# Reshaping a minibinder against an F5/8 type C domain-containing protein

Our target is an F5/8 type C domain-containing protein, possibly just one domain of it. The site is a surface of strands and adjoining loops, where hydrophobic side chains mix with serines and threonines.

Here is the target: MFRDQSQNLSVAASLVPAARTATANGTGIDLQGFRAATVIVSAGTITDGTHTPKVQESDDNSAWTDVDAADLTGLLVAIISASVQEVGYRGLKRYLRVVSTVSGATTGGVYSASVIRGQPLKSPK

And here is our starting minibinder, 87 residues long: EFMAFRKALAELYANTSPKDFYKAVKELLKDAKENGSMSMQFAADVIDLELDLFYPENGPPDQVPPAMVKDFYEMLQNLSKALGRVL

Structure prediction before any mutation:
């Protein structure tokens, strides 16, 4: 979702901030009009369970394929308390989403996954 | 600027009760949105989205376990560092 002001960057939640005890498929984030995308996974307290994020890509927001490691600038690993992970996307598909695979959770954990979308910028730092 | 923000965040954590921490962070983010560089303004927007992890739309809870506030604080520090690398 775009910000209200005329800014060169956009953030949109694929996995909205929430407590989670089960596998969740995030919202597809449309990359059209942007040249760069970065996925941010942010966690509060992880009480139990294994919460494993991955990035999926799609051309139609319906058929999803795991993003090849060659198309990511980093690695997403199991989520731990107080952690933040980021990976860049260098693939060519129109949509991204984050999927969190959850096992062994009773209370679960609280976390989000967002996509920062960039444009071709000559912006100041 | 991001380092200054993280120092301010640390000061709030050290000097604000756990139940008031959410509100204090909101005020810090308001200042960053109004007075920061474009990068800091955007970072504040990203951080503001994460406040919903502990403070659902019904408002801040009357009581938040201190250990969860500590994890949230550390996440905010790590998020600010990550945004400094990305932006």
């Amino acid at each position: 979702m775009f910000r209200d002001q005329s800014q060169n960057l956009s953030v949109a939640a694929s996995l909205v901030p929430a407590a989670r005890t089960a596998t969740a498929n995030g919202t597809g984030i449309d990359l059209q009009g942007f040249r760069a995308a970065t996925v941010i996974v942010s966690a509060g307290t992880i009480t139990d369970g294994t919460h494993t994020p991955k990035v999926q890509e799609s051309d139609d927001n319906s058929a999803w394929t795991d993003v090849d490691a060659a198309d990511l600038t980093g690695l997403l690993v199991a989520i731990i308390s107080a952690s933040v992970q980021e990976v860049g996307y260098r693939g060519l598909k129109r949509y991204l989403r984050v999927v969190s695979t959850v096992s062994g959770a009773t209370t679960g954990g609280v976390y989000s996954a967002s996509v920062i979308r960039g444009q071709p910028l000559k912006s100041p730092k | 600027e991001f380092m200054a923000f993280r120092k301010a965040l640390a000061e709030l954590y050290a000097n604000t009760s756990p139940k008031d921490f959410y509100k204090a962070v909101k005020e810090l983010l308001k200042d960053a949105k109004e007075n920061g560089s474009m990068s800091m303004q955007f970072a504040a927007d990203v951080i503001d989205l994460e406040l919903d992890l502990f403070y659902p739309e019904n408002g801040p809870p009357d009581q938040v376990p201190p250990a969860m506030v500590k994890d949230f604080y550390e996440m905010l520090q790590n998020l600010s560092k990550a945004l400094g690398r990305v932006l």

The binder meets the site with helices 3 and 4. Every structure and outcome we discuss is a computed view of that interface, with nothing measured at the bench. Each trial makes two substitutions in the binder, and we compare the result with the baseline, the best design so far.

## Trial 1: Phe54His and Leu83Lys

We begin with histidine for Phe54, which rests on target Gly44 from helix 3, and lysine for Leu83, which grazes target Ile116 from helix 4. This is expected to hurt badly. No reliable pose emerges, perhaps because both positions need nonpolar side chains.

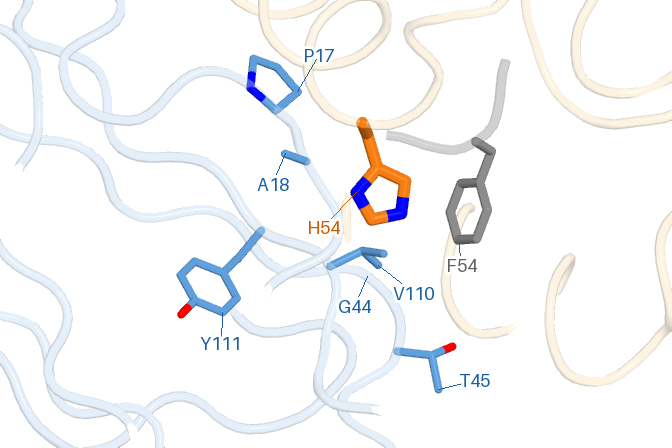
Phe54His is overlaid on the earlier pose near target Pro17 and Gly44, with the old side chain gray, the new one orange and target residues blue. In every panel, a dashed line is a polar contact in that particular model; the text goes by what most predictions agree on, which may be fewer bonds.

## Trial 2: Phe42Arg and Met75Phe

On helix 3, Phe42 covers target Leu9, Ser10, Val11 and Ile116; on helix 4, Met75 lies against target Ser42, Ala43, Ala82 and Val84. Replacing both should hurt severely. The binder cannot be confidently placed. Arginine may bring charge into a greasy patch, and a rigid ring may not fit where methionine bends.

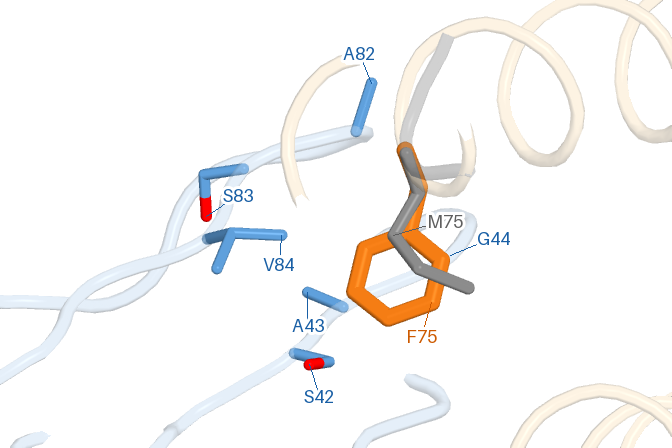
Met75Phe is overlaid on the earlier pose beside target Ser42, Ala43 and Val84.

## Trial 3: Leu49Ala and Leu79Glu

Now two leucines change: Leu49 on helix 3, touching target Pro17, and Leu79 on helix 4, touching target Val84. We expect this to hurt a great deal. There is no trustworthy pose to inspect, but lost hydrophobic surface and a buried carboxylate are plausible costs.

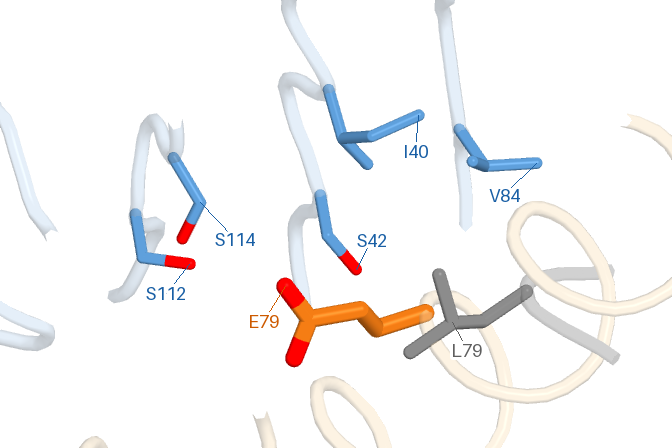
Leu79Glu appears with target Ile40, Ser42 and Val84.

## Trial 4: Gly84Glu and Val86Ile

At the end of helix 4, binder Gly84 has no steady partner, and Val86 touches target Thr38. The substitutions are expected to help, and both enter the baseline.

Ile86 reaches target Thr38, Ile40 and Glu86, while Glu84 still has no lasting contact. Elsewhere, Leu49 gains target Val11, Met68 gains target Thr45, and Glu50 hydrogen-bonds to target Ser114. Isoleucine's extra carbon may improve the fit, and glutamate may steady the helix better than glycine.

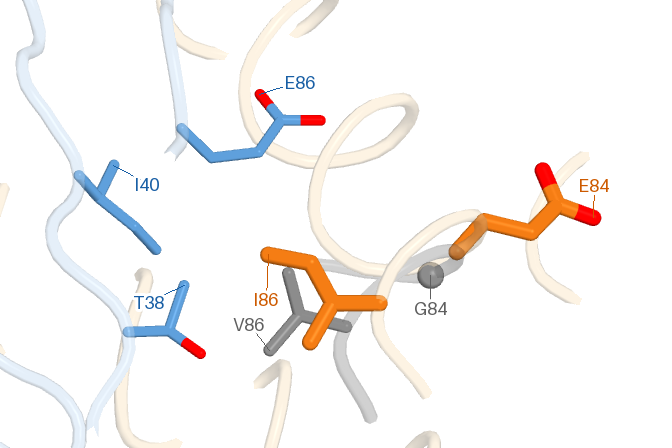
Val86Ile and Gly84Glu are shown with target Thr38, Ile40 and Glu86.

## Trial 5: Leu53Trp and Arg85Lys

Leu53 on helix 3 leans on target Pro17, and Arg85 on helix 4 forms a salt bridge with target Glu86. Tryptophan and lysine are predicted to make little difference, so the baseline stays.

Lysine keeps the bridge, and tryptophan spreads over target Ala12, Ala13, Val16 and Pro17. The pose shifts, however, and contacts with target Val11, Thr45 and Ser112 are lost, so gains and losses may cancel.

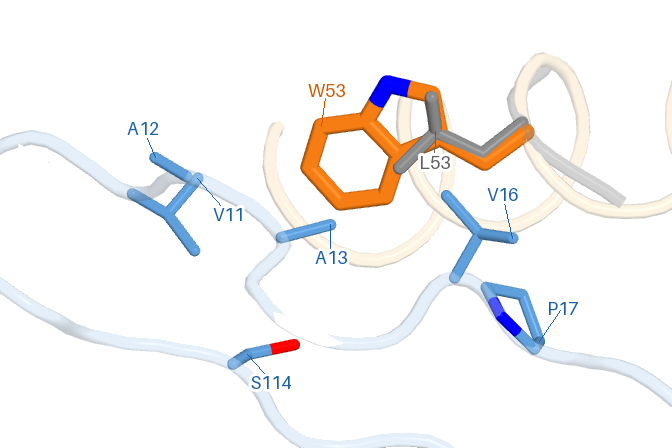
Leu53Trp is seen by target Ala12, Ala13, Val16 and Pro17, with the old binder overlaid on the new pose.

## Trial 6: Glu74Lys and Leu79Ala

Along helix 4, Glu74 only brushes target Ala82, while Leu79 sits on target Val84. This pair should neither help nor hurt, and we leave it behind. Lys74 settles against target Ala82, Ala79 nearly loses contact, and Glu50 trades its hydrogen bonds to target Ser112 and Ser114 for target Ser42. It looks like an even exchange.

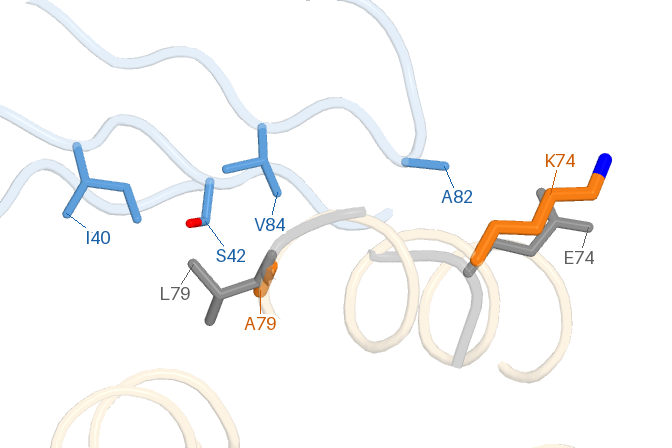
Leu79Ala and Glu74Lys appear with target Ala82 and Val84.

## Trial 7: Phe42Tyr and Leu79Phe

Here Phe42, against target Leu9, Ser10 and Ile116, gains a hydroxyl, and Leu79, against target Val84, becomes aromatic. The prediction is that this hurts greatly. Phe79 adds target Ile40, but Tyr42 loses target Ser10 and Met68 leaves target Thr45. The hydroxyl may be awkward to bury, or the new ring too bulky.

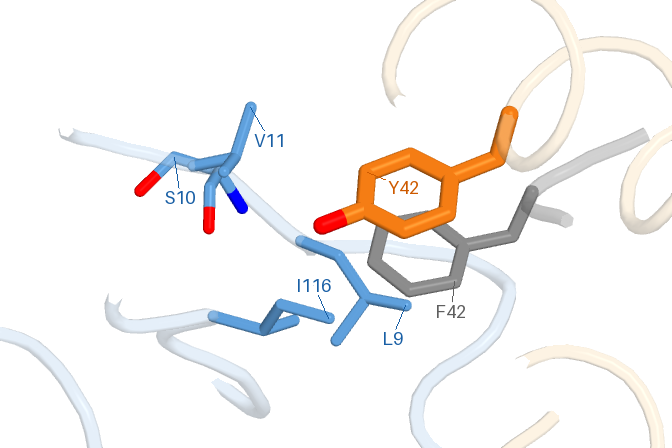
Phe42Tyr is shown among target Leu9, Ser10, Val11 and Ile116.

## Trial 8: Gln41Ile and Arg85Met

Two polar residues turn hydrophobic: Gln41 on helix 3, with no steady target contact, and Arg85, salt-bridged to target Glu86. We expect this to help, and it becomes the baseline.

Neither new residue holds the target steadily, but the pose shifts. Glu57 meets target Val16, Asn58 hydrogen-bonds to the backbone of target Pro17, and Leu79 reaches target Ile40. The benefit may therefore be indirect, coming from how the whole binder sits.

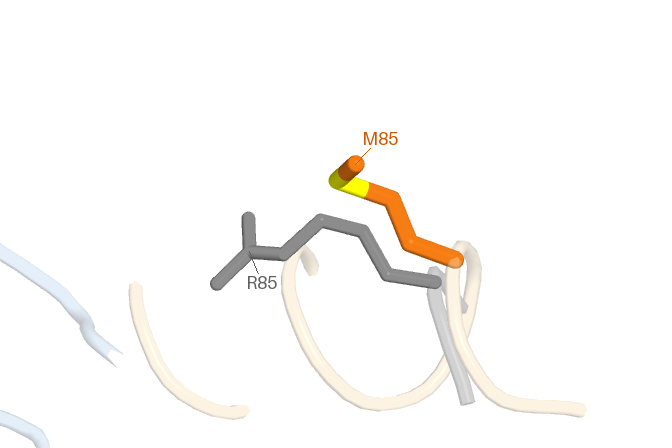
Arg85Met is shown with the old binder overlaid on the new pose and no target residue near enough to draw.

## Trial 9: Leu49Ser and Phe54Tyr

In this baseline, Leu49 touches target Val11 and Phe54 touches target Pro17. Hydroxyl-bearing replacements are expected to hurt sharply. Ser49 merely skims target Pro17, Tyr54 moves to target Val110, and the shifted pose gives up the contacts just gained. The original hydrophobic pair may hold helix 3 in register.

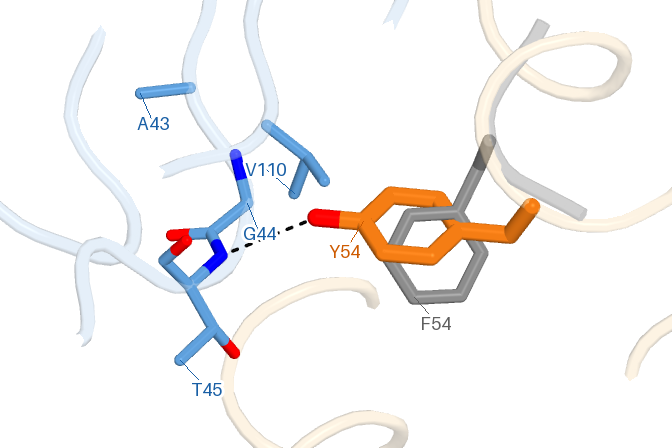
Phe54Tyr appears near target Gly44 and Val110, with the old binder overlaid on the new pose.

## Trial 10: Ile86Val and Leu87Lys

Ile86, lying on target Ile40 and Glu86, returns to valine, and the terminal Leu87, grazing target Leu9, becomes lysine. That should hurt. Both new residues only brush target Leu9, and Leu79 loses target Ile40, suggesting that coverage of this hydrophobic spot matters.

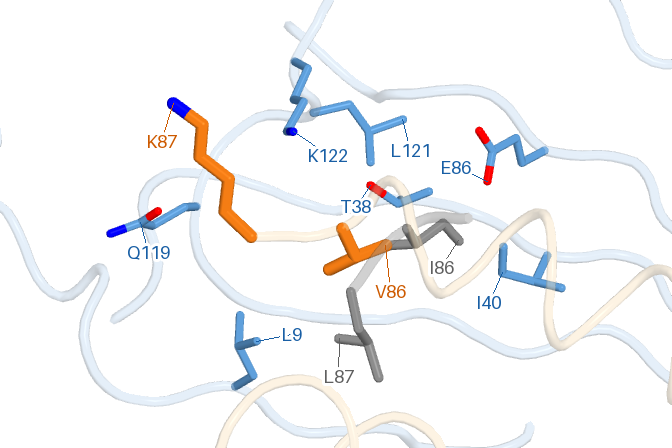
Ile86Val and Leu87Lys are shown with target Leu9, Ile40 and Glu86.

## Trial 11: Phe54Glu and Glu57Trp

On helix 3, Phe54 and Glu57 rest on neighbouring target loop residues, Pro17 and Val16 respectively. Changing them is expected to hurt heavily, and no dependable pose remains. A carboxylate is probably a poor replacement for an aromatic face against proline, though tryptophan could also crowd the loop.

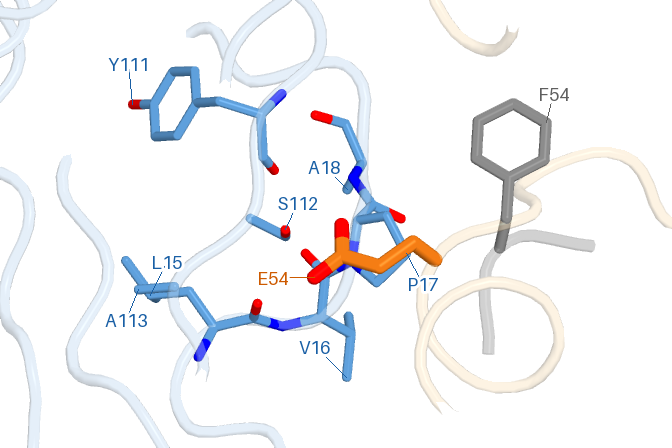
Phe54Glu is overlaid on the earlier pose by target Val16, Pro17 and Ala18.

## Trial 12: Phe42Ile and Leu83Phe

Phe42 spans target Leu9, Ser10 and Ile116, whereas Leu83 hardly reaches target Ile40 and Ile116. By prediction, these substitutions hurt a lot. Phe83 does engage target Ile116, but Ile42 keeps only target Leu9, and packing on target Val11 and Ile40 is lost elsewhere. Apparently one ring cannot stand in for the other.

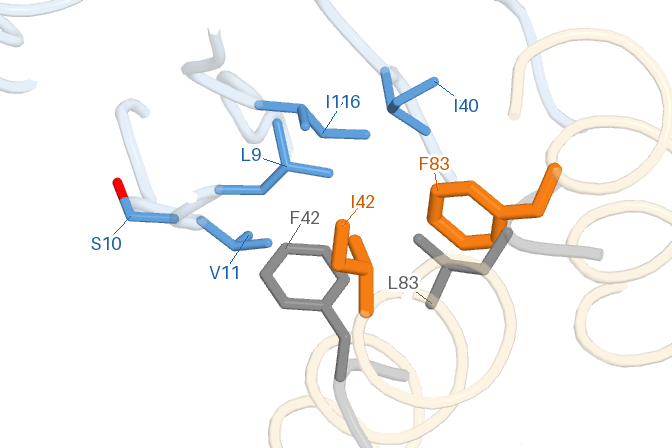
Phe42Ile and Leu83Phe appear with target Leu9, Ile40 and Ile116.

## Trial 13: Lys70Tyr and Asp71Tyr

Tyrosines replace two helix 4 residues: Lys70, just brushing target Thr45, and Asp71, against target Val110. We expect them to hurt severely. Yet Tyr70 still brushes target Thr45, and Tyr71 touches both target Thr45 and Val110. The contacts do not explain this result.

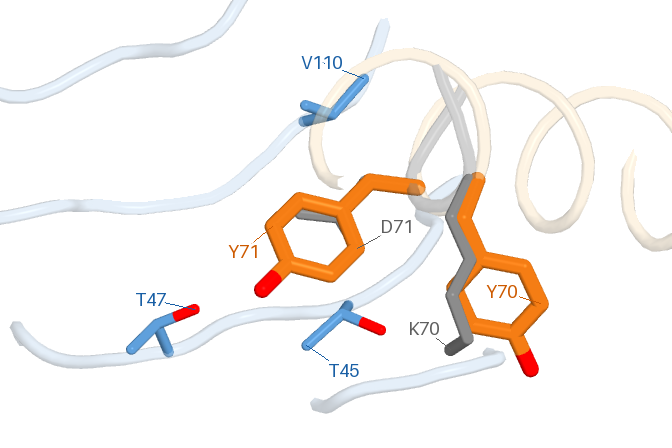
Asp71Tyr and Lys70Tyr are seen beside target Thr45, Thr47 and Val110.

## Trial 14: Ser39Leu and Leu49His

Back on helix 3, Ser39 has no regular partner, and Leu49 sits against target Val11. The substitutions should hurt badly. Leu39 only grazes target Leu9, His49 finds no steady contact, and Leu79 loses target Ile40. Histidine is probably too polar to take over leucine's job.

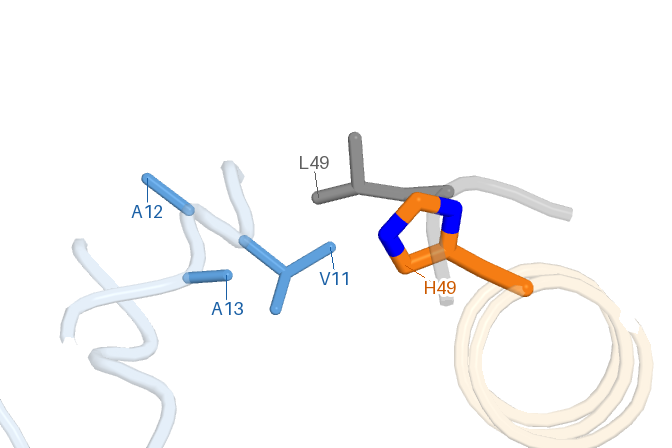
Leu49His is shown near target Val11, Ala12 and Ala13.

## Trial 15: Phe54Leu and Leu83Phe

Phe54, on target Pro17, swaps identities with Leu83, at the fringe of target Ile40 and Ile116. The swap is expected to hurt greatly. Phe83 meets target Ile116, but Leu54 disengages. As the pose shifts, Leu53 gains target Val110 and Tyr111, while Glu57 and Asn58 release the target loop. Hydrophobicity alone may not suffice at binder position 54, although Phe83 could share the blame.

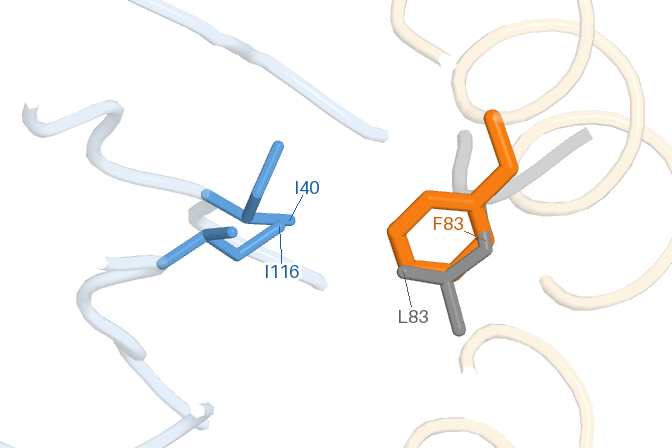
Leu83Phe appears beside target Ile40 and Ile116.

## Trial 16: Met68Leu and Asp71Ala

Next we shorten two helix 4 side chains: Met68, touching target Ala19, and Asp71, touching target Val110. This is predicted to hurt. Leu68 scarcely reaches target Thr45, and Ala71 scarcely reaches target Ala82. Losing methionine's reach is one possible cause.

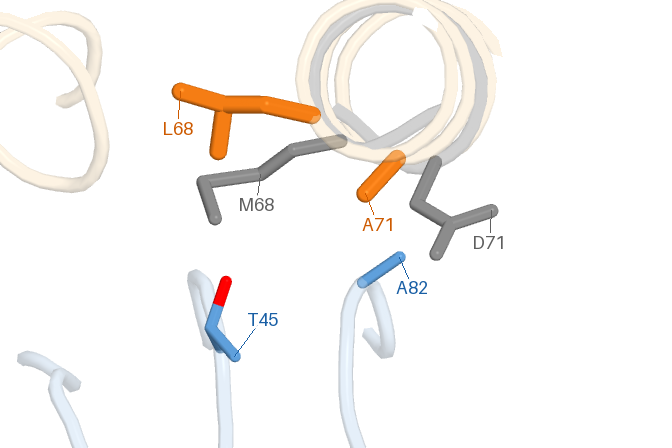
Asp71Ala and Met68Leu appear near target Thr45 and Ala82, with the old binder overlaid on the new pose.

## Trial 17: Leu49Val and Met68Ser

Leu49 contacts target Val11, and Met68 contacts target Ala19. We expect shrinking both to hurt. Val49 keeps its partner and Ser68 makes a backbone hydrogen bond with target Thr45, but the pose moves, shedding contacts with target Ser10, Val16 and Pro17. Shorter side chains may seat the binder less well.

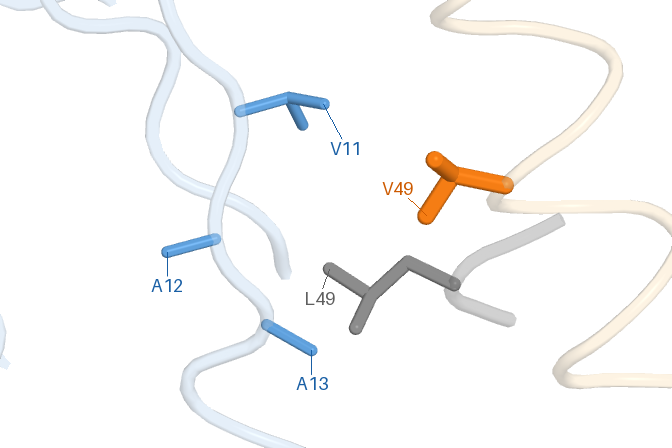
Leu49Val is shown with target Val11, Ala12 and Ala13.

## Trial 18: Glu50Asn and Asp71Gly

Glu50 on helix 3 touches target Pro17 and hydrogen-bonds to target Ser112 and Ser114, while Asp71 lies on target Val110. Replacing these acids is expected to help, and both substitutions join the baseline.

Asn50 keeps target Pro17 and Ser112, Gly71 just skims target Gly44 and Val110, and binder Glu84 gains a backbone hydrogen bond with target Lys122. Glycine may allow a closer approach than alanine or tyrosine, and less charge may need burying.

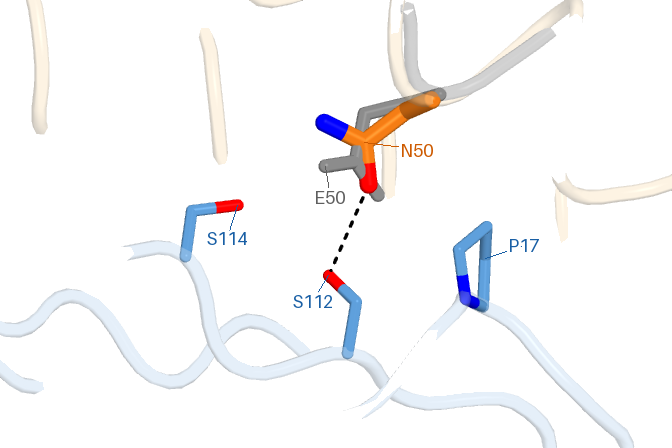
Glu50Asn appears with target Pro17, Ser112 and Ser114.

## Trial 19: Asn50Glu and Met85Arg

Asn50, contacting target Pro17 and Ser112, and Met85, grazing target Lys122, revert to their starting identities. The expected effect is negligible, so the baseline stands. The hydrogen bond to target Ser114 and the salt bridge to target Glu86 both return, perhaps only repaying the cost of shedding water. This hints that Ile41 and Gly71 matter in their respective pairs, though the two reversions could also cancel.

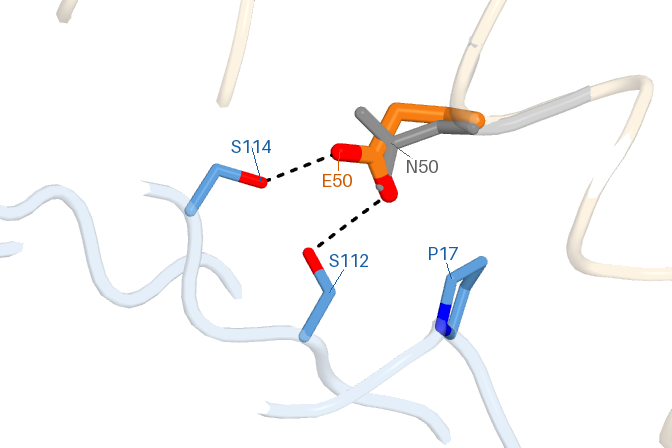
Asn50Glu is shown with target Pro17, Ser112 and Ser114.

## The substitutions together

The best design comes from trial 18 and carries Gln41Ile, Glu50Asn, Asp71Gly, Gly84Glu, Arg85Met and Val86Ile. Together they are expected to help greatly relative to the start, and the interface is predicted with confidence.

Here is its sequence: EFMAFRKALAELYANTSPKDFYKAVKELLKDAKENGSMSMIFAADVIDLNLDLFYPENGPPDQVPPAMVKGFYEMLQNLSKALEMIL

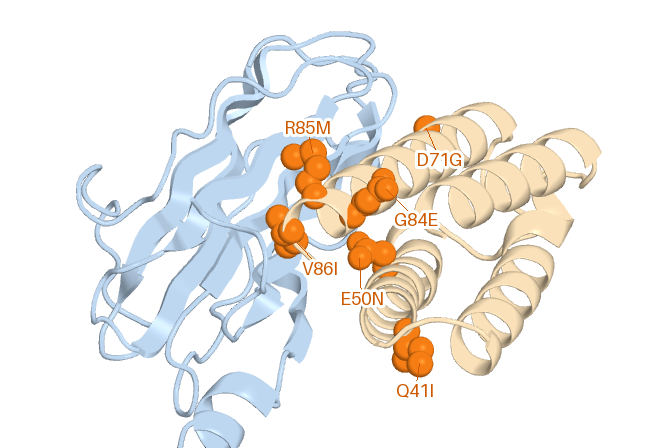
The whole complex shows the target in pale blue and the binder in pale orange, with side chains changed from the start as orange spheres.

## What this target wants from a binder

Because the substitutions come in pairs, lessons about single positions remain inferences. On helix 3, the predictions favor a hydrophobic ridge: Phe42 over target Leu9 and Ile116, Val46 and Leu49 on target Val11, and Leu53 and Phe54 around target Pro17. Polar residues complete it, with asparagine or glutamate at binder position 50 bonding to target Ser112, and Asn58 to the backbone of target Pro17 and Ala19.

On helix 4, they favor long, flexible Met68 at target Ala19 and Met75 among target Ser42, Ala43 and Tyr111, with Phe72 on target Pro17 and Val110, and Leu79 on target Ile40. Glu74 hydrogen-bonds to target Thr45, and Asn78 to the target backbone. Glycine is favored at binder position 71, and isoleucine at 86, where the helix end finally meets target Lys122 through its backbone.

The predictions disfavor designs that replace binder Phe42 or Phe54, even conservatively, make Leu49 smaller or polar, shorten Met68, or put lysine or phenylalanine in place of Leu83. The salt bridge to target Glu86 appears optional. Above all, they favor hydrophobic side chains of well-matched shape, seating the binder against both the strands and the target's Pro17 loop.